# Mutations in a nanobody designed against UPF0201 protein TCELL_0077

Target, UPF0201 protein TCELL_0077 from Desulfurococcaceae: MPRVTVEAEVRPTESVEKVKRAVQNFFAGDLLVLEVREGWFIVRGVSDSIESLRALRDRARAEGIEPALRSYLVKNRRGNTTSLMLHKQAAYVGRISLIDTPKESPLGPITITIEGDDLDQSIDYLTSS

Starting nanobody (both chains numbered sequentially): QVQLQESGGGLVQAGGSLRLSCTASGRTSSIYVMGWFRQAPGKDREFVAAIRSIFDSTDNAGSVKGRFTISRDNAKNTVYLQMNSLKPEDTAVYYCAASRVLKTGVRELYEYWGQGTQVTVSS

Predicted complex (target, then binder):
């Protein structure tokens, strides 16, 4: 059973609703908004189903990037966990832009973590044609 | 349900080095961040360094950048803080902390804390 976790920072200059929309373009699940301090939030979601990332899979197919996404997820594998960072502004307009460091997204990335004994099946799901 | 045990504190002369370690036990699933905060007398706890178990990424506070290095032994659920070129202003109680939230430098997001280990740097 995969555990899918999504997290994105909401900086004081950003809208919580816009960051939630950017996350929801790729993650289907309930989102919790955690206040760090006045005007600064963390949007976080958890799902026990890889189906929560169906929109990510569908966009990867539409953009034709399944091999690049697979290589990315394999490279980032650590035991039974893998992860990806999405450029937040690209995610807001519904596009996949895989980044390697948080600073490549000026206001922080959307980070998706996938954990489970069946990780290869989850990677296959996301990257299949 | 996560317990953190620090070790390695002590007294050292300025310019010296110490290595702190912190071992996590209990239900450590989805604990993706471990790190260190410190508290000098009369001051708030401040961020020192953290490491993520994903992306092999670390963050350091500006005041310790270049002098302190955080590392991780995943097999032992243990993180290490190598502290070099120690200064008297590094004197503090150092606390290990752990979190499920990936943002590292914000004390309020850390769910689990150790008891602390004293580091004293003499002139």
């Amino acid at each position: 059973m995969p555990r899918v976790t999504v997290e994105a920072e909401v900086r004081p200059t950003e809208s919580v609703e816009k960051v939630k929309r950017a996350v929801q373009n790729f993650f289907a699940g309930d989102l919790l908004v955690l206040e760090v301090r006045e005007g600064w939030f963390i949007v976080r979601g958890v799902s026990d189903s890889i189906e929560s990332l169906r929109a990510l899979r569908d966009r990867a197919r539409a953009e034709g990037i399944e091999p690049a996404l697979r290589s990315y997820l394999v490279k980032n594998r650590r035991g039974n966990t893998t992860s990806l960072m999405l450029h937040k502004q690209a995610a807001y307009v519904g596009r996949i832009s895989l980044i390697d460091t948080p600073k490549e997204s000026p206001l922080g990335p959307i980070t998706i973590t996938i954990e489970g004994d069946d990780l290869d099946q989850s990677i296959d799901y996301l990257t299949s044609s | 349900q996560v317990q953190l045990q620090e070790s390695g504190g002590g007294l050292v002369q300025a310019g010296g080095s110490l290595r702190l370690s912190c071992t996590a036990s209990g239900r450590t699933s989805s604990i993706y961040v471990m790190g260190w905060f410190r508290q000098a007398p009369g001051k708030d706890r401040e961020f020192v360094a953290a490491i993520r178990s994903i992306f092999d990424s670390t963050d350091n506070a500006g005041s310790v950048k270049g002098r302190f290095t955080i590392s991780r032994d995943n097999a032992k659920n243990t993180v290490y803080l190598q502290m070099n070129s120690l200064k008297p202003e590094d004197t503090a109680v150092y606390y290990c902390a752990a979190s499920r939230v990936l943002k590292t430098g914000v004390r309020e997001l850390y769910e689990y804390w150790g008891q602390g280990t004293q580091v004293t740097v003499s002139s």

All structures and binding effects described here were computed rather than measured.

## Trial 1: Tyr32 to Phe, Phe55 to Leu

In the starting design, the first incumbent, Tyr32 (CDR1) touched target Thr113 and hydrogen-bonded to Glu115, while the binder's Phe55 (CDR2) lay against target Asn76, Ser83, Leu84 and Met85. The mutations seemed to diminish predicted affinity greatly. No reliable pose emerged, and either the lost hydroxyl or the lost ring could have been responsible.

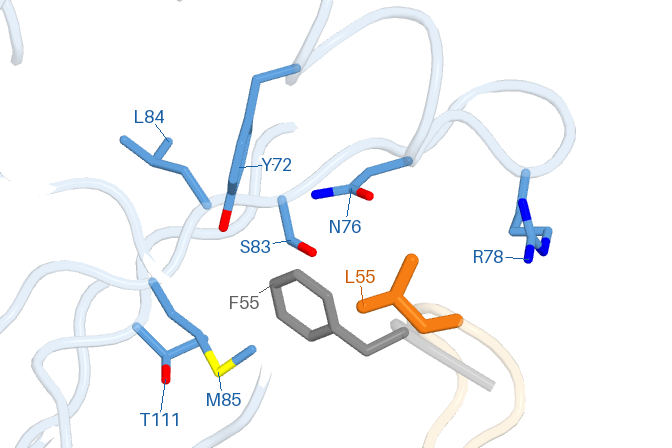
Phe55 to Leu (old side chain gray, new orange) with target Tyr72, Asn76, Ser83, Leu84 and Met85 (blue). Each close-up shows one of several predicted models, with close polar atoms joined by dashes; only those that persist from model to model count as bonds in the text.

## Trial 2: Ser53 to Trp, Val101 to Phe

Ser53 (CDR2) only grazed target Arg78, as Val101 (CDR3) did target Glu7, Ile42 and Arg44. The pair appeared highly detrimental to modelled binding. Phe101 pressed against target Glu7, Leu34, Ile42 and Arg44, but Trp53 found no stable partner. Ser30 and Tyr32 lost their hydrogen bonds to target Glu115, suggesting that the added bulk displaced CDR1.

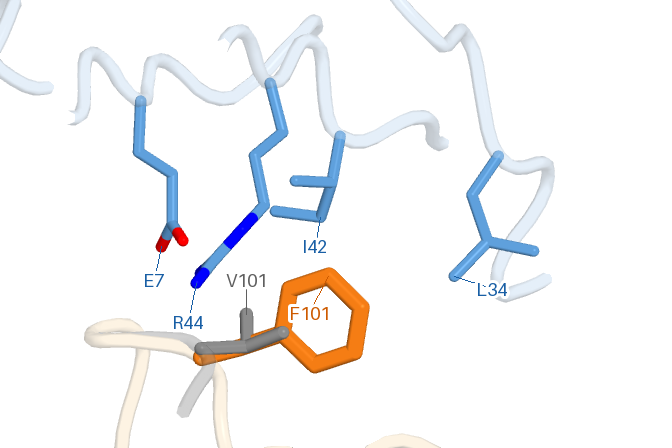
Val101 to Phe with target Glu7, Leu34, Ile42 and Arg44.

## Trial 3: Phe55 to Tyr, Leu109 to Val

Phe55 covered the patch around target Leu84, and Leu109 (CDR3) touched target Val36. The variant, modelled with the target, was seemingly a much weaker binder. The pose shifted, neither new residue held a contact, and CDR1 let go of target Thr113 and Glu115. Burying a hydroxyl or shortening the leucine may have been costly.

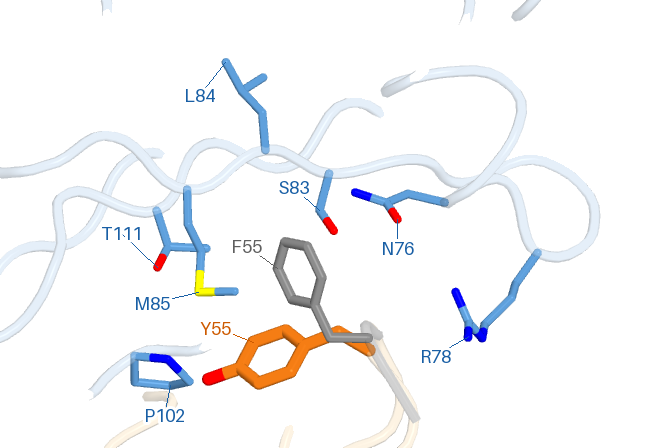
Phe55 to Tyr with target Asn76, Ser83, Leu84 and Met85.

## Trial 4: Tyr32 to Phe, Val106 to Thr

Tyr32 hydrogen-bonded to target Glu115, and Val106 (CDR3) met target Val36. Following these mutations, the nanobody was predicted to bind far more weakly. It could not be placed reliably, perhaps because a polar contact had lost a hydroxyl while a nonpolar one had gained one.

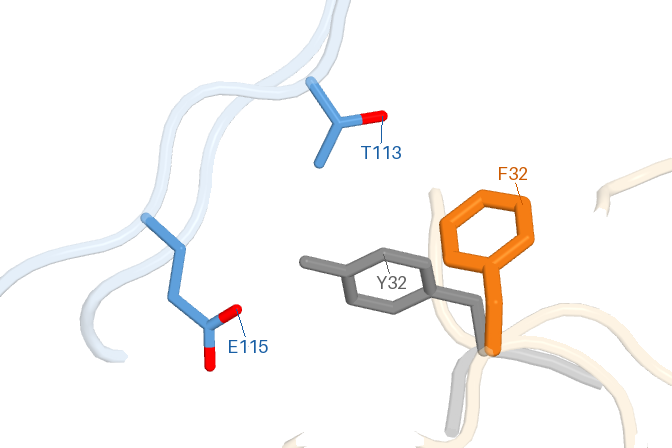
Tyr32 to Phe, overlaid on the incumbent's pose, with target Thr113 and Glu115.

## Trial 5: Ser30 to Tyr, Val101 to Ile

Ser30 (CDR1) hydrogen-bonded to target Glu115, while Val101 scarcely reached the target. The effect on predicted binding was favorable, and the variant became the incumbent. Tyr30 lay against target Arg3 and Glu115, with a backbone hydrogen bond to the latter, which the binder's Tyr32 now also leaned on. Ile101 met target Arg44. Either larger side chain may have helped by covering the aliphatic stems of these charged residues.

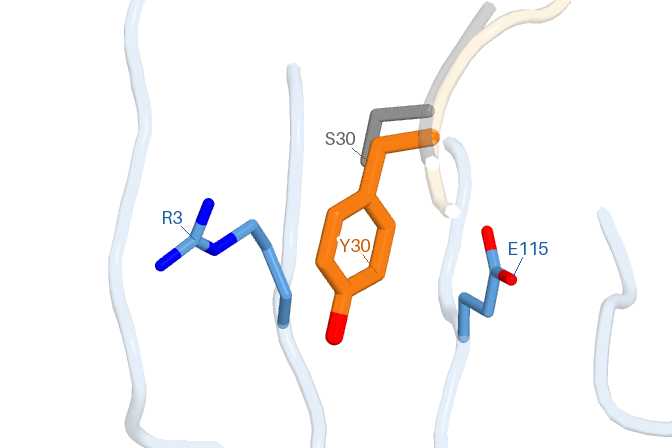
Ser30 to Tyr with target Arg3 and Glu115.

## Trial 6: Tyr30 to Ser, Val33 to Ile

Tyr30 covered target Arg3 and Glu115, whereas Val33 (CDR1) had no persistent target contact. The mutations seemed to lower computed affinity sharply. Ser30 hydrogen-bonded to both target residues, Ile33 remained unengaged, and Tyr32 lost its packing against target Glu115. Exposed hydrogen bonds may have been a poor substitute for the ring, although Ile33 could have contributed.

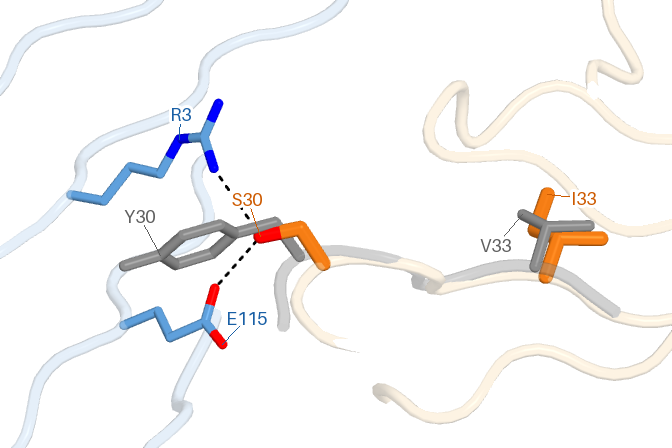
Tyr30 to Ser and Val33 to Ile with target Arg3 and Glu115.

## Trial 7: Ser53 to Arg, Phe55 to Ile

Ser53 brushed target Arg78, and Phe55 occupied the target's Leu84 patch. The combination appeared severely detrimental to predicted binding. No dependable complex was obtained. Repulsion between arginines and loss of the flat ring were both plausible causes.

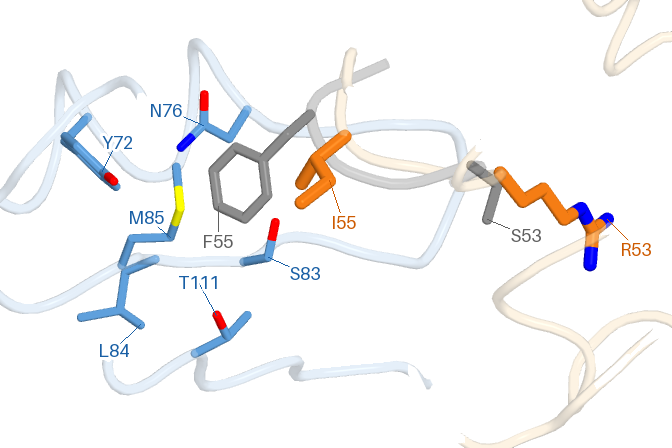
Ser53 to Arg and Phe55 to Ile, overlaid on the incumbent's pose, with target Asn76, Ser83, Leu84 and Met85.

## Trial 8: Ile31 to Thr

Ile31 (CDR1) made no lasting contact with the target. The modelled variant was seemingly a far weaker binder. Thr31 was equally unengaged, but Tyr30 lost its packing against target Arg3, and both flanking tyrosines lost theirs against target Glu115. The isoleucine probably helped to shape the loop.

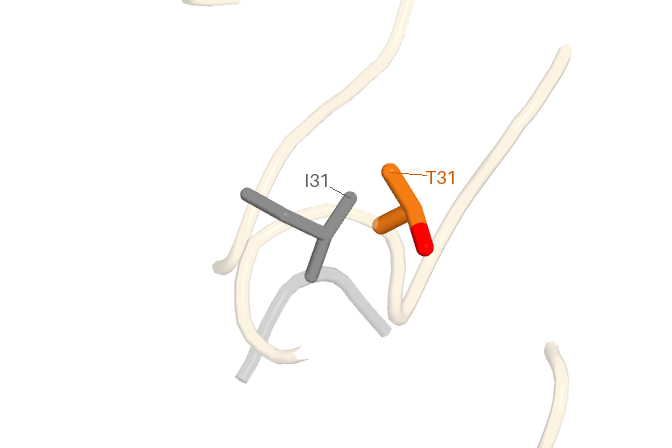
Ile31 to Thr, with no target residue near enough to draw.

## Trial 9: Phe55 to Ile

Phe55 rested on target Asn76, Ser83, Leu84 and Met85. Following this single mutation, the nanobody was expected to bind much more weakly. Its position became uncertain, suggesting that a branched aliphatic group could not replace a flat ring against this strand.

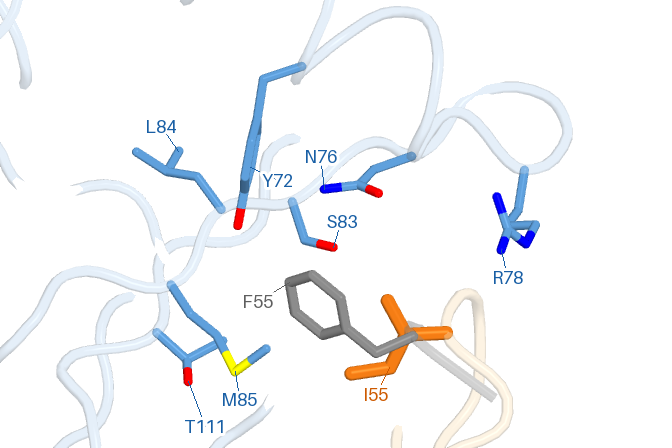
Phe55 to Ile, overlaid on the incumbent's pose, with target Asn76, Ser83, Leu84 and Met85.

## Trial 10: Leu102 to Asn

Leu102 (CDR3) touched target Glu7 and Thr111, with a backbone hydrogen bond to the former. The effect on computed binding was strongly detrimental. No convincing pose remained. Asparagine is similar in size but polar, so nonpolar packing was probably what mattered.

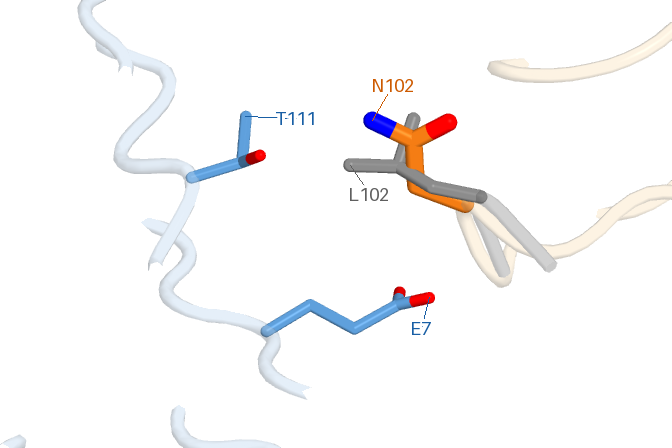
Leu102 to Asn, overlaid on the incumbent's pose, with target Glu7 and Thr111.

## Trial 11: Phe55 to Met, Leu109 to Phe

Phe55 sat on the target's Leu84 patch, and Leu109 on target Val36. The mutations seemed to reduce predicted affinity greatly. The binding mode was unresolved. Flexible methionine may have replaced the ring poorly, or Phe109 may have been too bulky.

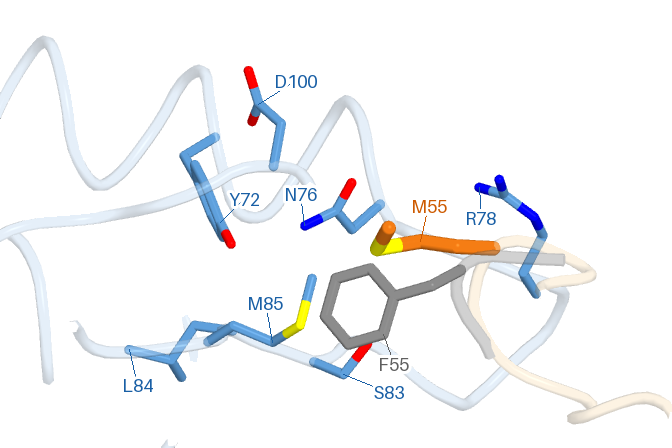
Phe55 to Met, overlaid on the incumbent's pose, with target Asn76, Ser83, Leu84 and Met85.

## Trial 12: Arg100 to Lys

Arg100 (CDR3) formed a backbone hydrogen bond with target Arg44. The mutation appeared beneficial to modelled binding and was carried forward. Lys100 kept both the bond and the positive charge, so the contacts did not explain the gain.

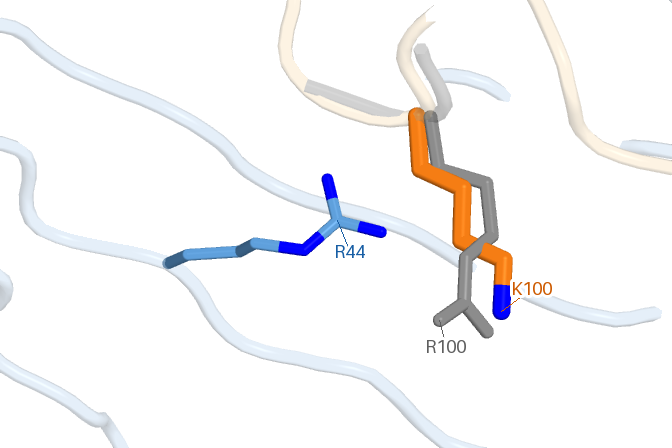
Arg100 to Lys with target Arg44.

## Trial 13: Lys103 to Phe

Lys103 (CDR3) touched target Glu9 and Ile42, with a salt bridge to Glu9 and a backbone hydrogen bond to Glu7. The variant, modelled in complex, was seemingly a stronger binder and became the incumbent. Phe103 kept the backbone bond and spread across target Glu9, Val36, Trp40 and Ile42. Covering this largely hydrophobic patch probably outweighed the lost salt bridge. Elsewhere, Ser53 gained a backbone hydrogen bond to target Arg78, and Phe55 parted from target Asn76.

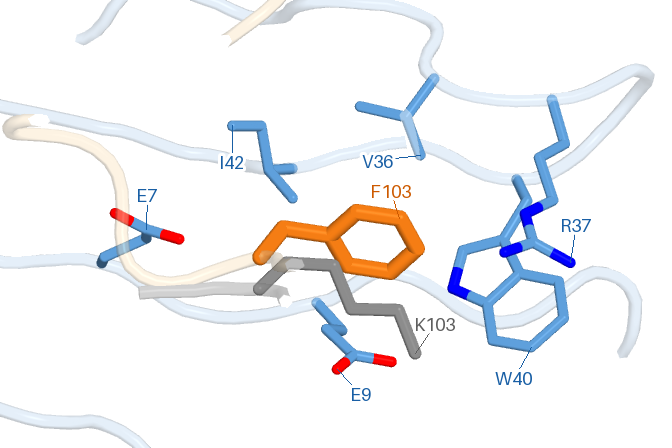
Lys103 to Phe with target Glu7, Glu9, Val36, Trp40 and Ile42.

## Trial 14: Tyr30 to Asn, Phe103 to Ile

Tyr30 engaged target Arg3 and Glu115, and Phe103 the patch around target Trp40. Following both mutations, predicted binding was far weaker. Asn30 held no contact, and Ile103 reached only target Glu9 and Ile42, without the backbone bond. New contacts by the binder's Phe55 and Val106 apparently could not offset the loss of two rings.

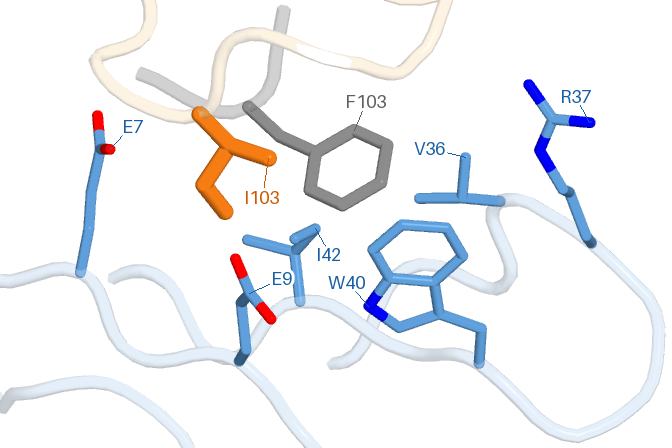
Phe103 to Ile with target Glu7, Glu9, Val36, Trp40 and Ile42.

## Trial 15: Leu102 to Ser, Phe103 to Tyr

Leu102 and Phe103 both formed backbone hydrogen bonds with target Glu7, and their side chains reached target Thr111 and the Trp40 patch, respectively. The effect on expected binding was very unfavorable. The complex was poorly defined. A polar residue at 102 could have sufficed, as in trial 10, so tolerance for Tyr103 remained unknown.

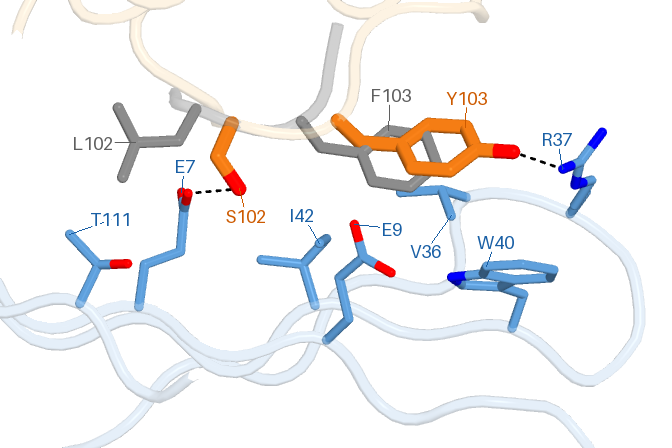
Leu102 to Ser and Phe103 to Tyr with target Glu7, Glu9, Val36, Trp40, Ile42 and Thr111.

## Trial 16: Ser53 to Glu, Leu102 to Ala

Ser53 had a backbone hydrogen bond to target Arg78, and Leu102 spanned target Glu7 and Thr111. The mutations seemed to diminish predicted affinity severely. No trustworthy pose resulted, despite the potential for charge pairing with target Arg78. Truncating the leucine was a likely cause, though it was not tested alone.

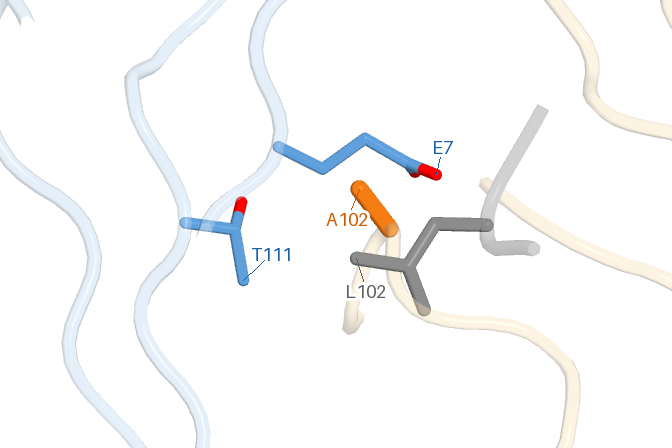
Leu102 to Ala with target Glu7 and Thr111.

## Final design: Ser30 to Tyr, Arg100 to Lys, Val101 to Ile, Lys103 to Phe

The incumbent from trial 13 was the best overall. Its interface was modelled with confidence, and its predicted binding was far better than that of the starting design.

Final sequence: QVQLQESGGGLVQAGGSLRLSCTASGRTSYIYVMGWFRQAPGKDREFVAAIRSIFDSTDNAGSVKGRFTISRDNAKNTVYLQMNSLKPEDTAVYYCAASKILFTGVRELYEYWGQGTQVTVSS

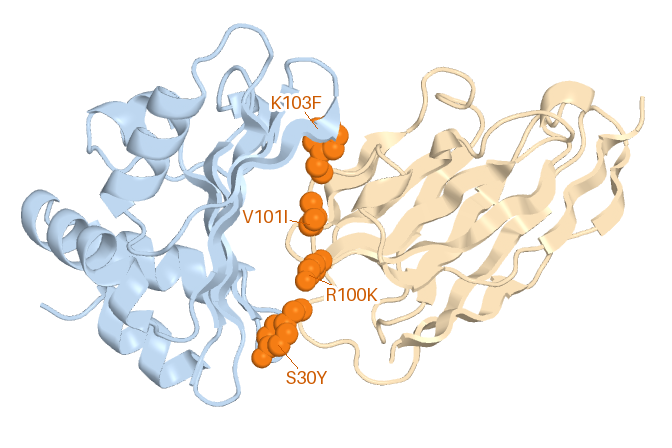
The final complex, with the target pale blue, the binder pale orange and the mutated side chains as orange spheres.

## What the predictions favored

The predictions favored aromatic and aliphatic side chains laid across the target's strands, even over charged residues. In CDR1, this meant Tyr30 and Tyr32 around target Glu115, apparently supported by nonpolar Ile31. In CDR2, it meant Phe55 on target Ser83, Leu84 and Met85, with small Ser53 and acidic Asp56 engaging target Arg78, the latter through a salt bridge that was never varied.

In CDR3, Lys100 and Ile101 were preferred beside target Arg44, Leu102 against target Glu7 and Thr111, and Phe103 over target Val36, Trp40 and Ile42. Backbone hydrogen bonds anchored this loop, and its nonpolar Val106 and Leu109 covered target Val36.

The changes most clearly disfavored were polar replacements at binder positions 31 and 102 and loss of the ring at 55. Removing the Tyr32 hydroxyl, enlarging Ser53, adding a hydroxyl to Phe55, replacing the rings at 30 and 103, and altering Val106 or Leu109 also accompanied large predicted losses, but were tested only in pairs.